# A nanobody against a Polaribacter HPt domain

A helical phenylalanine, with a second one right beside it, marks this site on an HPt domain-containing protein from Polaribacter. Leucines, serines and aspartates lie nearby.

Target: MQIENILTSEVVDLTSLKSFFSSDKDSLIQLVTVYLSDTKPRLALLKKSMDNVNYEEVRSICHFLKSSLGLMGVSCLEEITSLEKRAQNLDPEPIINERLQPITKVLDESIVEYQRILDQLQAL

Starting nanobody: QVQLQESGGGLVQAGGSLRLSCAASGNTSSILVIGWYRQAPGKEREFVAGIFKTLTLYADSVKGRFTISRDNAKNTVYLQMNSLKPEDTAVYYCAALLAPRRIIYWGQGTQVTVSS

Modelled complex:
């Protein structure tokens, strides 16, 4: 399987990875590995905040993930940016929780998809 | 919009060293990834090294010989090239990928020539 066939997805937008890192397999493996290792534990903390909102933690995680979501083409960048501001402004917990639900779903889906991509890259 | 200006290219003997610089100006806060590409005569432009956040990335052909670094105060990215080989001869381009449109901006290039 060629790298260009592996870098196809209906879940994440791979345009930036393709255009900047083209066929450099090792860089792609490193980027996806770092994405997964950074995002999994932070997603768990966001899910925990749905029970009892930790405003600074939510804000900090949203801030941290923005550049990764931009590069990795994960489709919740606008929602993460908005949630960062709402957490900073101390918006009511029901508003924060309402925004967290779709974000955590998109992050979950991106993790599954990037794990698939990583497995295929490593099999080359 | 960002402007990238490379410097530091030249002629060097095999086994020698050079350090390339890329000064970035304009909307530098929107840069997601910054790094170096090269293009040898008759070949396609290829990735050399890049920086994303604190992660440094290298093409296999340069690992262990090249080091990318960044001075945020000067908005400058460096490529330290050691143990240079004739096959490293190319025009080296600084490149930056910018948010949110994810457009790549290119510098003008600097020639590196490694003689045997």
């Amino acid at each position: 399987m060629q790298i260009e066939n592996i870098l196809t997805s209906e879940v994440v937008d791979l345009t930036s990875l393709k255009s900047f890192f083209s066929s450099d397999k090792d860089s792609l493996i490193q980027l996806v590995t770092v994405y997964l290792s950074d995002t999994k534990p932070r997603l768990a903390l966001l899910k925990k905040s749905m029970d009892n909102v930790n405003y600074e933690e939510v804000r900090s995680i949203c801030h941290f993930l923005k550049s990764s979501l931009g590069l990795m083409g994960v489709s919740c960048l606008e929602e993460i940016t908005s949630l960062e501001k709402r957490a900073q402004n101390l918006d009511p917990e029901p508003i924060i929780n309402e925004r967290l639900q779709p974000i955590t779903k998109v992050l979950d889906e991106s993790i599954v998809e990037y794990q698939r991509i990583l497995d295929q890259l490593q099999a080359l | 919009q960002v402007q990238l200006q490379e410097s530091g290219g030249g002629l060097v003997q095999a086994g020698g060293s050079l350090r390339l610089s890329c000064a970035a100006s304009g909307n530098t806060s929107s840069i997601l990834v910054i790094g170096w590409y090269r293009q040898a005569p008759g070949k396609e432009r290829e990735f050399v090294a890049g920086i994303f956040k604190t992660l440094t990335l290298y093409a296999d052909s340069v690992k262990g010989r090249f080091t990318i670094s960044r001075d945020n105060a000067k908005n400058t990215v460096y490529l330290q090239m050691n143990s240079l080989k004739p096959e490293d001869t190319a025009v080296y381009y600084c490149a930056a990928l910018l948010a949110p449109r994810r457009i790549i901006y290119w510098g003008q290039g600097t020639q590196v020539t490694v003689s045997s």

Every structure and outcome here comes from computer prediction, with no laboratory measurement behind it. Numbering is sequential along each chain, not an antibody scheme. Swaps are always in the binder, and each design is compared with the baseline, the best design so far.

## The binder's loops and the target's Leu31

After L57H and Y58L, how does predicted binding compare with the baseline? In CDR2, Leu57 rests on the target's Phe21, Ser27, Gln30 and Leu31, while Tyr58 grazes Asp24 and Ser27. It is much weaker, and no reliable pose emerges. Polar histidine may suit this partly greasy patch poorly, though either swap could be responsible.

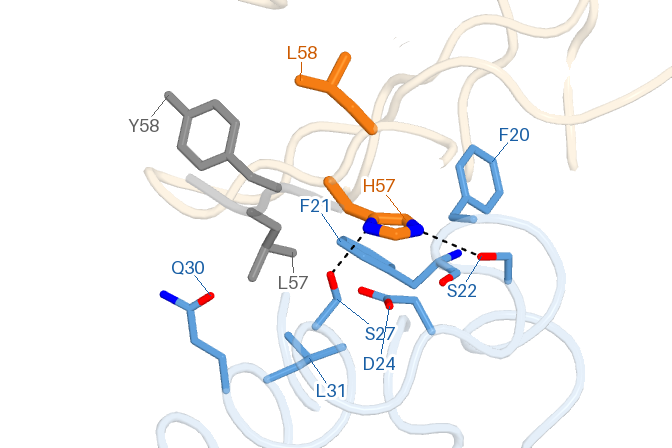
L57H and Y58L near the target's Phe21, Ser27, Gln30 and Leu31, with old side chains gray, new ones orange and target residues blue. Dashes in these pictures mark polar contacts in a single prediction; only those that persist from model to model count as bonds in the text.

Do S30G and F52H improve predicted binding? Ser30 in CDR1 has no lasting contact, and Phe52 in CDR2 lies against the target's Leu31, Ser67, Ser68 and Leu71. Yes, and both are kept. His52 retains all but Ser68, Gly30 makes no steady contact, and the binder's Leu32 gains the target's Leu71. A smaller, more polar ring may suit this mix of leucines and serines.

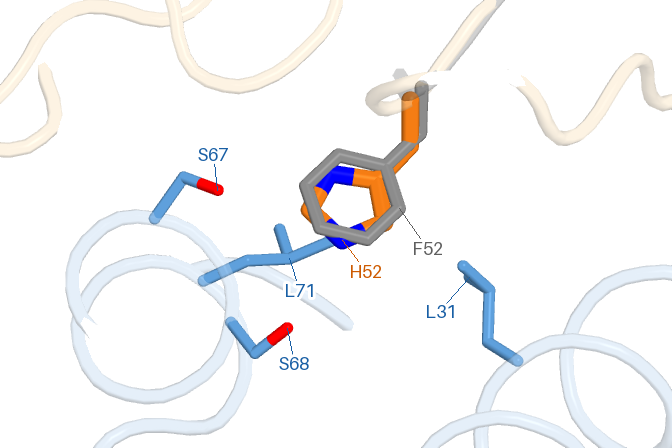
F52H with the target's Leu31, Ser67, Ser68 and Leu71.

Is the design with Y58P and R102K predicted to bind worse? Tyr58 skims the target's Asp24 and Ser27, while Arg102 in CDR3 forms a salt bridge with Asp13 and a hydrogen bond with Ser16. No, it does better and becomes the baseline. Pro58's backbone hydrogen-bonds to Ser27, and Lys102 trades arginine's partners for Gly70's backbone. These bonds may outweigh the losses, which include the binder's Tyr37 packing on the target's Phe20.

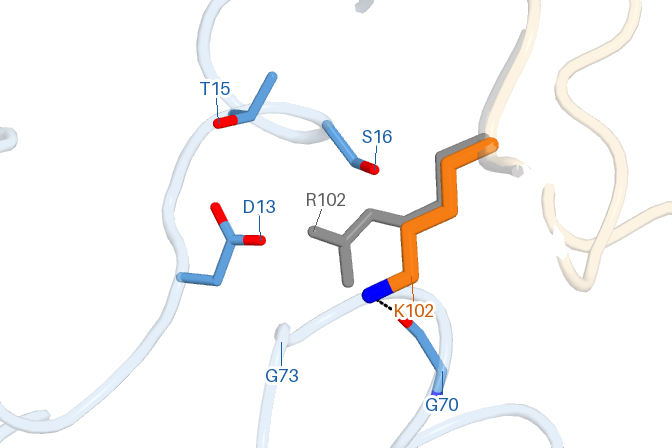
R102K with the target's Asp13, Thr15, Ser16, Gly70 and Gly73.

## Around the target's Phe20 and Ser67

Should L32I with A95W be a priority to make? Leu32 in CDR1 covers the target's Ser67, Gly70 and Leu71, and Ala95 in CDR3 meets Phe20. No, predicted binding falls sharply, leaving no dependable pose. Tryptophan probably crowds the space against Phe20, though isoleucine may contribute.

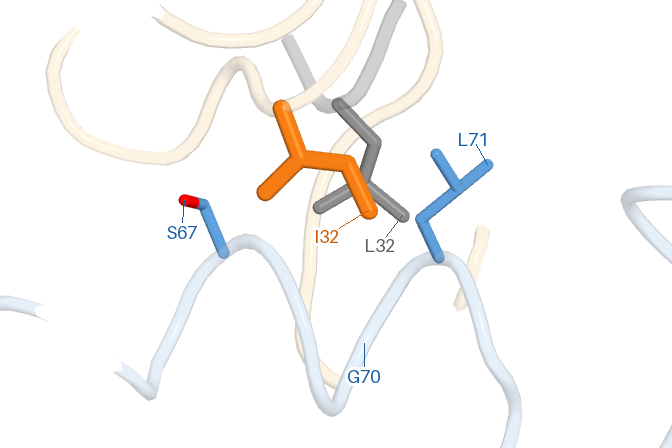
L32I with the target's Ser67, Gly70 and Leu71.

How do I34P and L57G affect predicted binding? Ile34 in CDR1 brushes the target's Phe20, and Leu57 contacts Phe21, Ser27 and Gln30. It drops steeply, and the binder cannot be placed with confidence. Glycine removes leucine's packing surface, while proline may distort the strand.

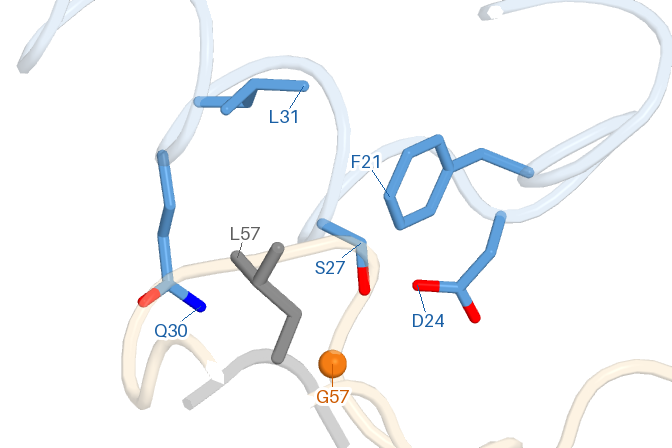
L57G, laid onto the earlier pose, with the target's Phe21, Asp24, Ser27, Gln30 and Leu31.

Are V33L and L97F a predicted improvement? Val33 in CDR1 touches the target's Phe20 and Phe21, and Leu97 in CDR3 touches Ser16 and Phe20. No, they are a large setback. Both positions keep their partners, and Phe97 adds Leu71. The binder's Lys102 shifts from Gly70 to Asp13, and its Ile104 leaves Ser19. Extra bulk may displace CDR3, but the contacts hardly explain so large a fall.

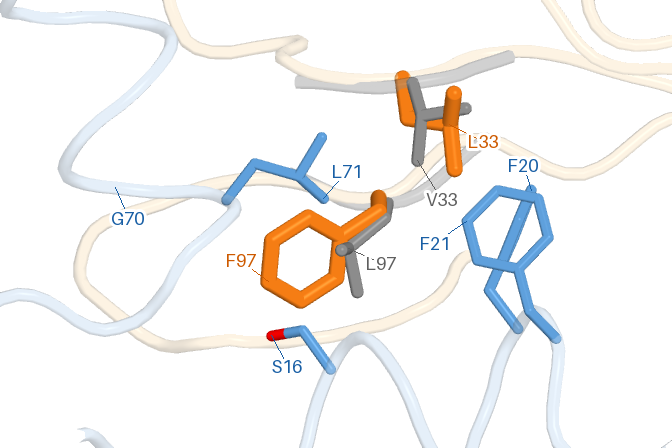
V33L and L97F with the target's Ser16, Phe20, Phe21, Gly70 and Leu71.

Do L32F and A95D make predicted binding worse? Leu32 sits on the target's Ser67, Gly70 and Leu71, and Ala95 on Phe20. Yes, far worse, with no trustworthy pose. Burying aspartate against an aromatic ring is likely costly, and the larger Phe32 may also fit badly.

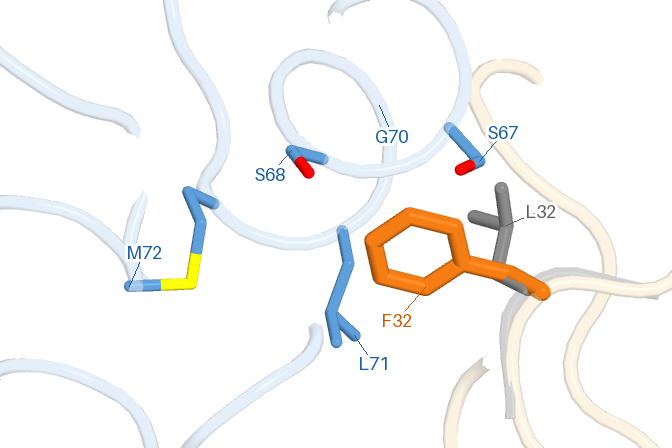
L32F, laid onto the earlier pose, with the target's Ser67, Ser68, Gly70, Leu71 and Met72.

Do L32E and K53Q deserve priority? Leu32 contacts the target's Ser67, Gly70 and Leu71, while Lys53 in CDR2 hydrogen-bonds to Ser68 and Phe64's backbone. Not particularly: predicted binding is about the same, so the baseline stays. Both new side chains give up their other partners and hydrogen-bond to Ser67. New polar contacts may roughly offset those lost.

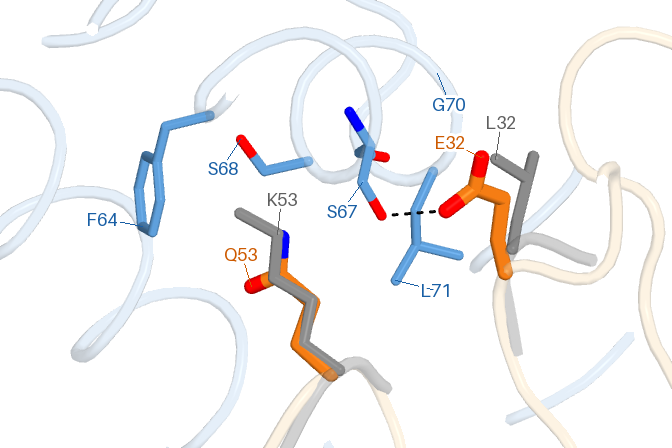
L32E and K53Q with the target's Phe64, Ser67, Ser68, Gly70 and Leu71.

## CDR3 and the target's Asp13 and Gly70

With A99G and I103P, how does the binder compare in predicted binding? Neither Ala99 nor Ile103, both in CDR3, touches the target consistently. It binds better in the model, and both swaps carry forward. The new residues make no steady contact either, but Pro100 now meets the target's Gly70, Arg101 pairs with Asp13, and Val33 reaches Leu71. Although Lys102 and Ile104 each lose a partner, glycine and proline may favor a better-fitting loop shape.

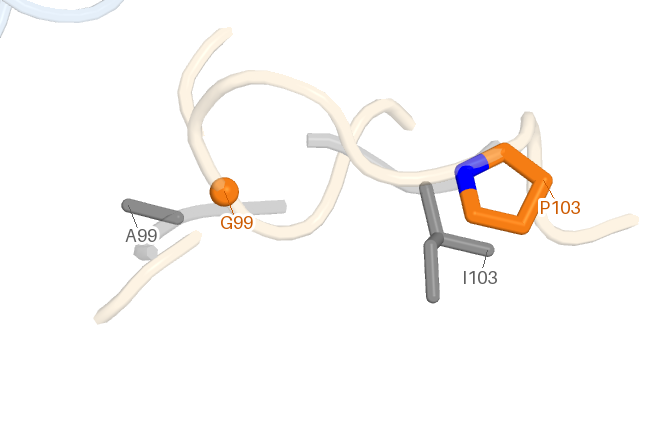
A99G and I103P, with no target residue close enough to draw.

Do K53F and L97F raise predicted binding? Lys53 hydrogen-bonds to the target's Ser68 and Phe64's backbone, and Leu97 now rests on Ser16. No, it falls a long way. Phe53 lies on Ser67 and Phe97 adds Phe20 and Leu71, but the binder's His52 loses Leu31, Pro100 loses Gly70, and Tyr37 loses its bond to Ser19. L97F appears in the earlier V33L setback too, suggesting that a ring here disturbs the fit.

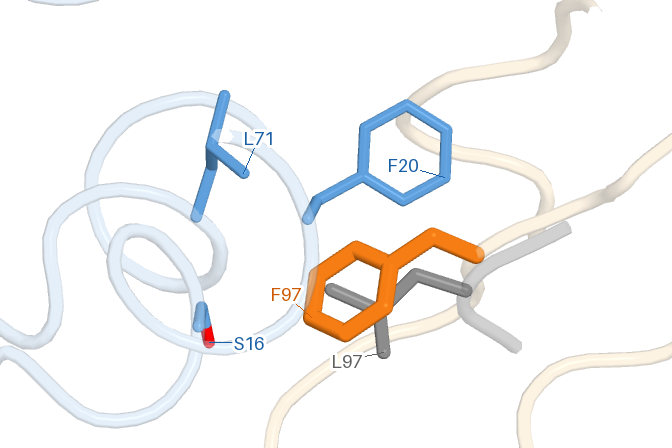
L97F with the target's Ser16, Phe20 and Leu71.

Is the P100V and R101L design a weaker predicted binder? Pro100 leans on the target's Gly70, while Arg101 pairs with Asp13 and hydrogen-bonds through its backbone to Ser16. Yes, much weaker, and its pose is uncertain. Leucine cannot form the salt bridge, and losing proline may loosen the loop.

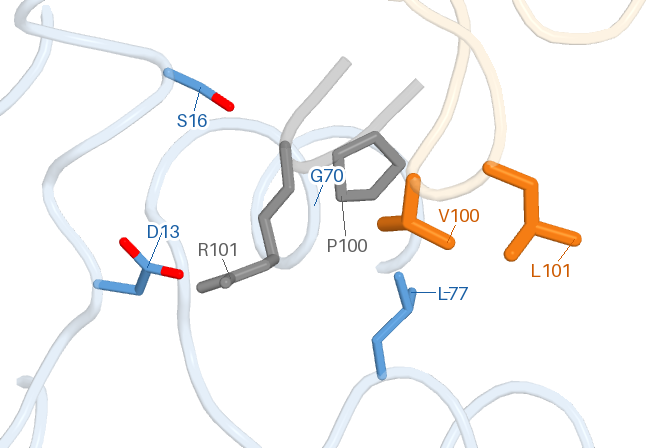
P100V and R101L, laid onto the earlier pose, with the target's Asp13, Ser16, Gly70 and Leu77.

## Across the target's aromatic patch and its rim

Should H52M with L97H be made first? His52 contacts the target's Leu31, Ser67 and Leu71, and Leu97 contacts Ser16. No, predicted binding is far lower, without a convincing pose. Position 52 may prefer a flat ring, or position 97 may again accommodate one badly.

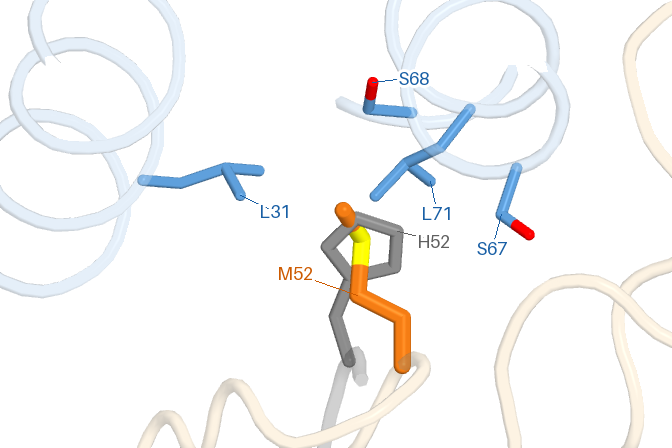
H52M with the target's Leu31, Ser67, Ser68 and Leu71.

Where do L55W and A95W leave predicted binding? Leu55 in CDR2 nestles against the target's Leu31 and Val34, and Ala95 against Phe20. It ends up far below the baseline, with no settled pose. This second setback involving A95W points to limited room there, leaving L55W's own effect unclear.

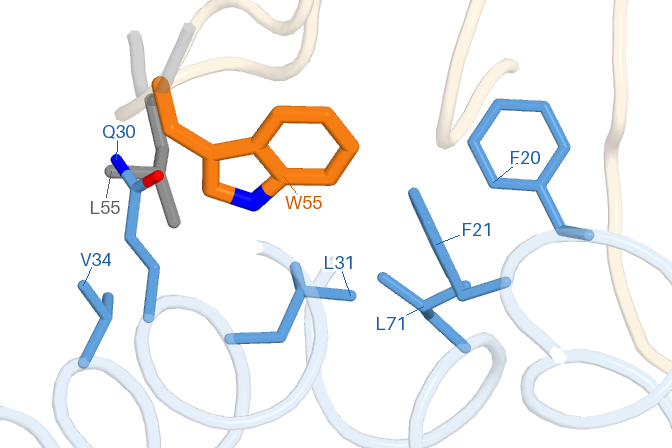
L55W with the target's Phe20, Phe21, Gln30, Leu31, Val34 and Leu71.

Are G50Y and P100M expected to improve binding? Gly50 in CDR2 lies just within reach of the target's Phe20, and Pro100 touches Gly70. No, the prediction is much worse and yields no reliable pose. Tyrosine may not fit where glycine sits, and CDR3 again loses a shaping proline.

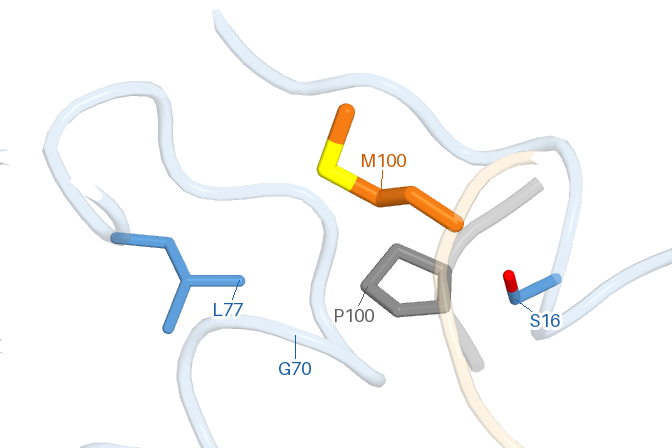
P100M, laid onto the earlier pose, with the target's Ser16, Gly70 and Leu77.

Do G35W and I104T weaken predicted binding? Gly35 in CDR1 grazes the target's Phe20, and Ile104 in CDR3 presses against it. Yes, greatly, and the pose is unresolved. Tryptophan may block the space for Phe20, while threonine offers it less nonpolar surface.

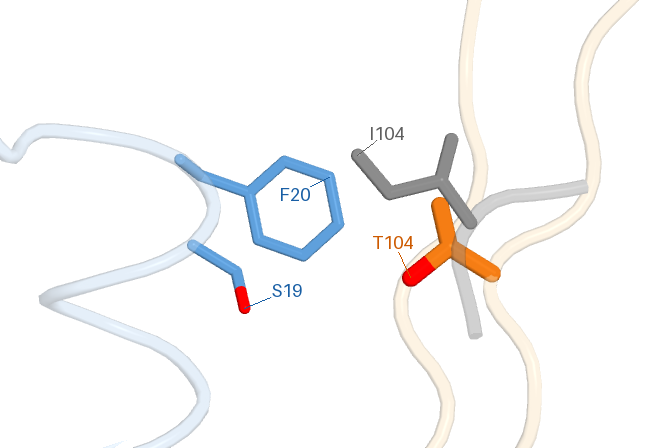
I104T with the target's Ser19 and Phe20.

Should K53D with T56E be prioritized? In CDR2, Lys53 hydrogen-bonds to the target's Ser68 and Phe64's backbone, and Thr56 brushes Gln30. Yes, predicted binding rises, and both are kept. Neither acidic residue makes a steady contact, though the binder's Tyr37 regains packing on the target's Phe20. Lysine's bonds appear dispensable, but the contacts do not clearly explain the gain.

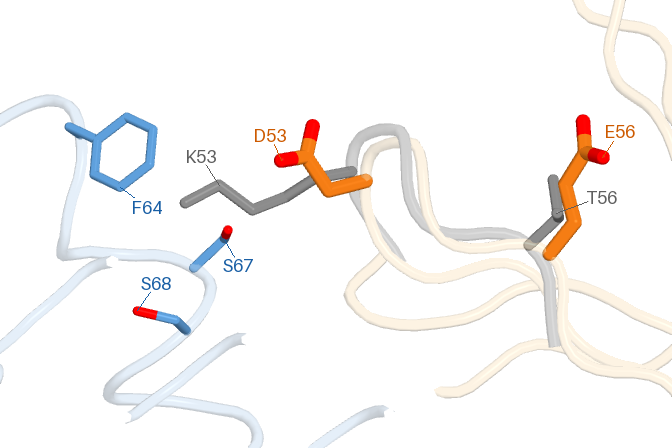
K53D and T56E with the target's Phe64, Ser67 and Ser68.

## What this target wants

The best design carries S30G, F52H, K53D, T56E, Y58P, A99G, R102K and I103P. It has a confidently modelled interface and is predicted to bind far better than the start.

Final nanobody: QVQLQESGGGLVQAGGSLRLSCAASGNTSGILVIGWYRQAPGKEREFVAGIHDTLELPADSVKGRFTISRDNAKNTVYLQMNSLKPEDTAVYYCAALLGPRKPIYWGQGTQVTVSS

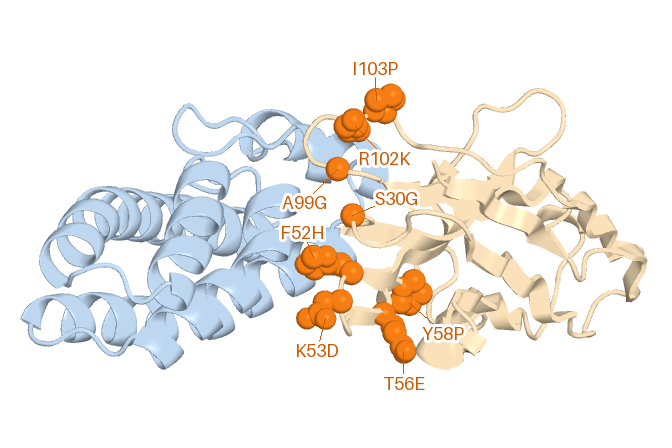
The final complex, with the target pale blue, the binder pale orange and side chains that differ from the start as orange spheres.

Because swaps come in pairs, individual preferences remain inferences. The predictions favor surrounding the target's Phe20 with the binder's Val33, Tyr37, Phe47, Ala95 and Ile104, keeping Gly35 and Gly50 small. They favor leucines at 55 and 57 over the target's Leu31 patch, and His52 beside Ser67 and Leu71. The binder's Leu32 packs there too, although a polar alternative is tolerated alongside K53Q.

At the edges, the predictions favor positive charges on the binder: Arg101 facing the target's Asp13, and Lys63 facing Asp26. Gly99, Pro100 and Pro103 may hold CDR3 in a useful shape. The changes to avoid are bulk or charge at 95, rings at 97, large side chains at 35 or 50, and loss of nonpolar packing at 57.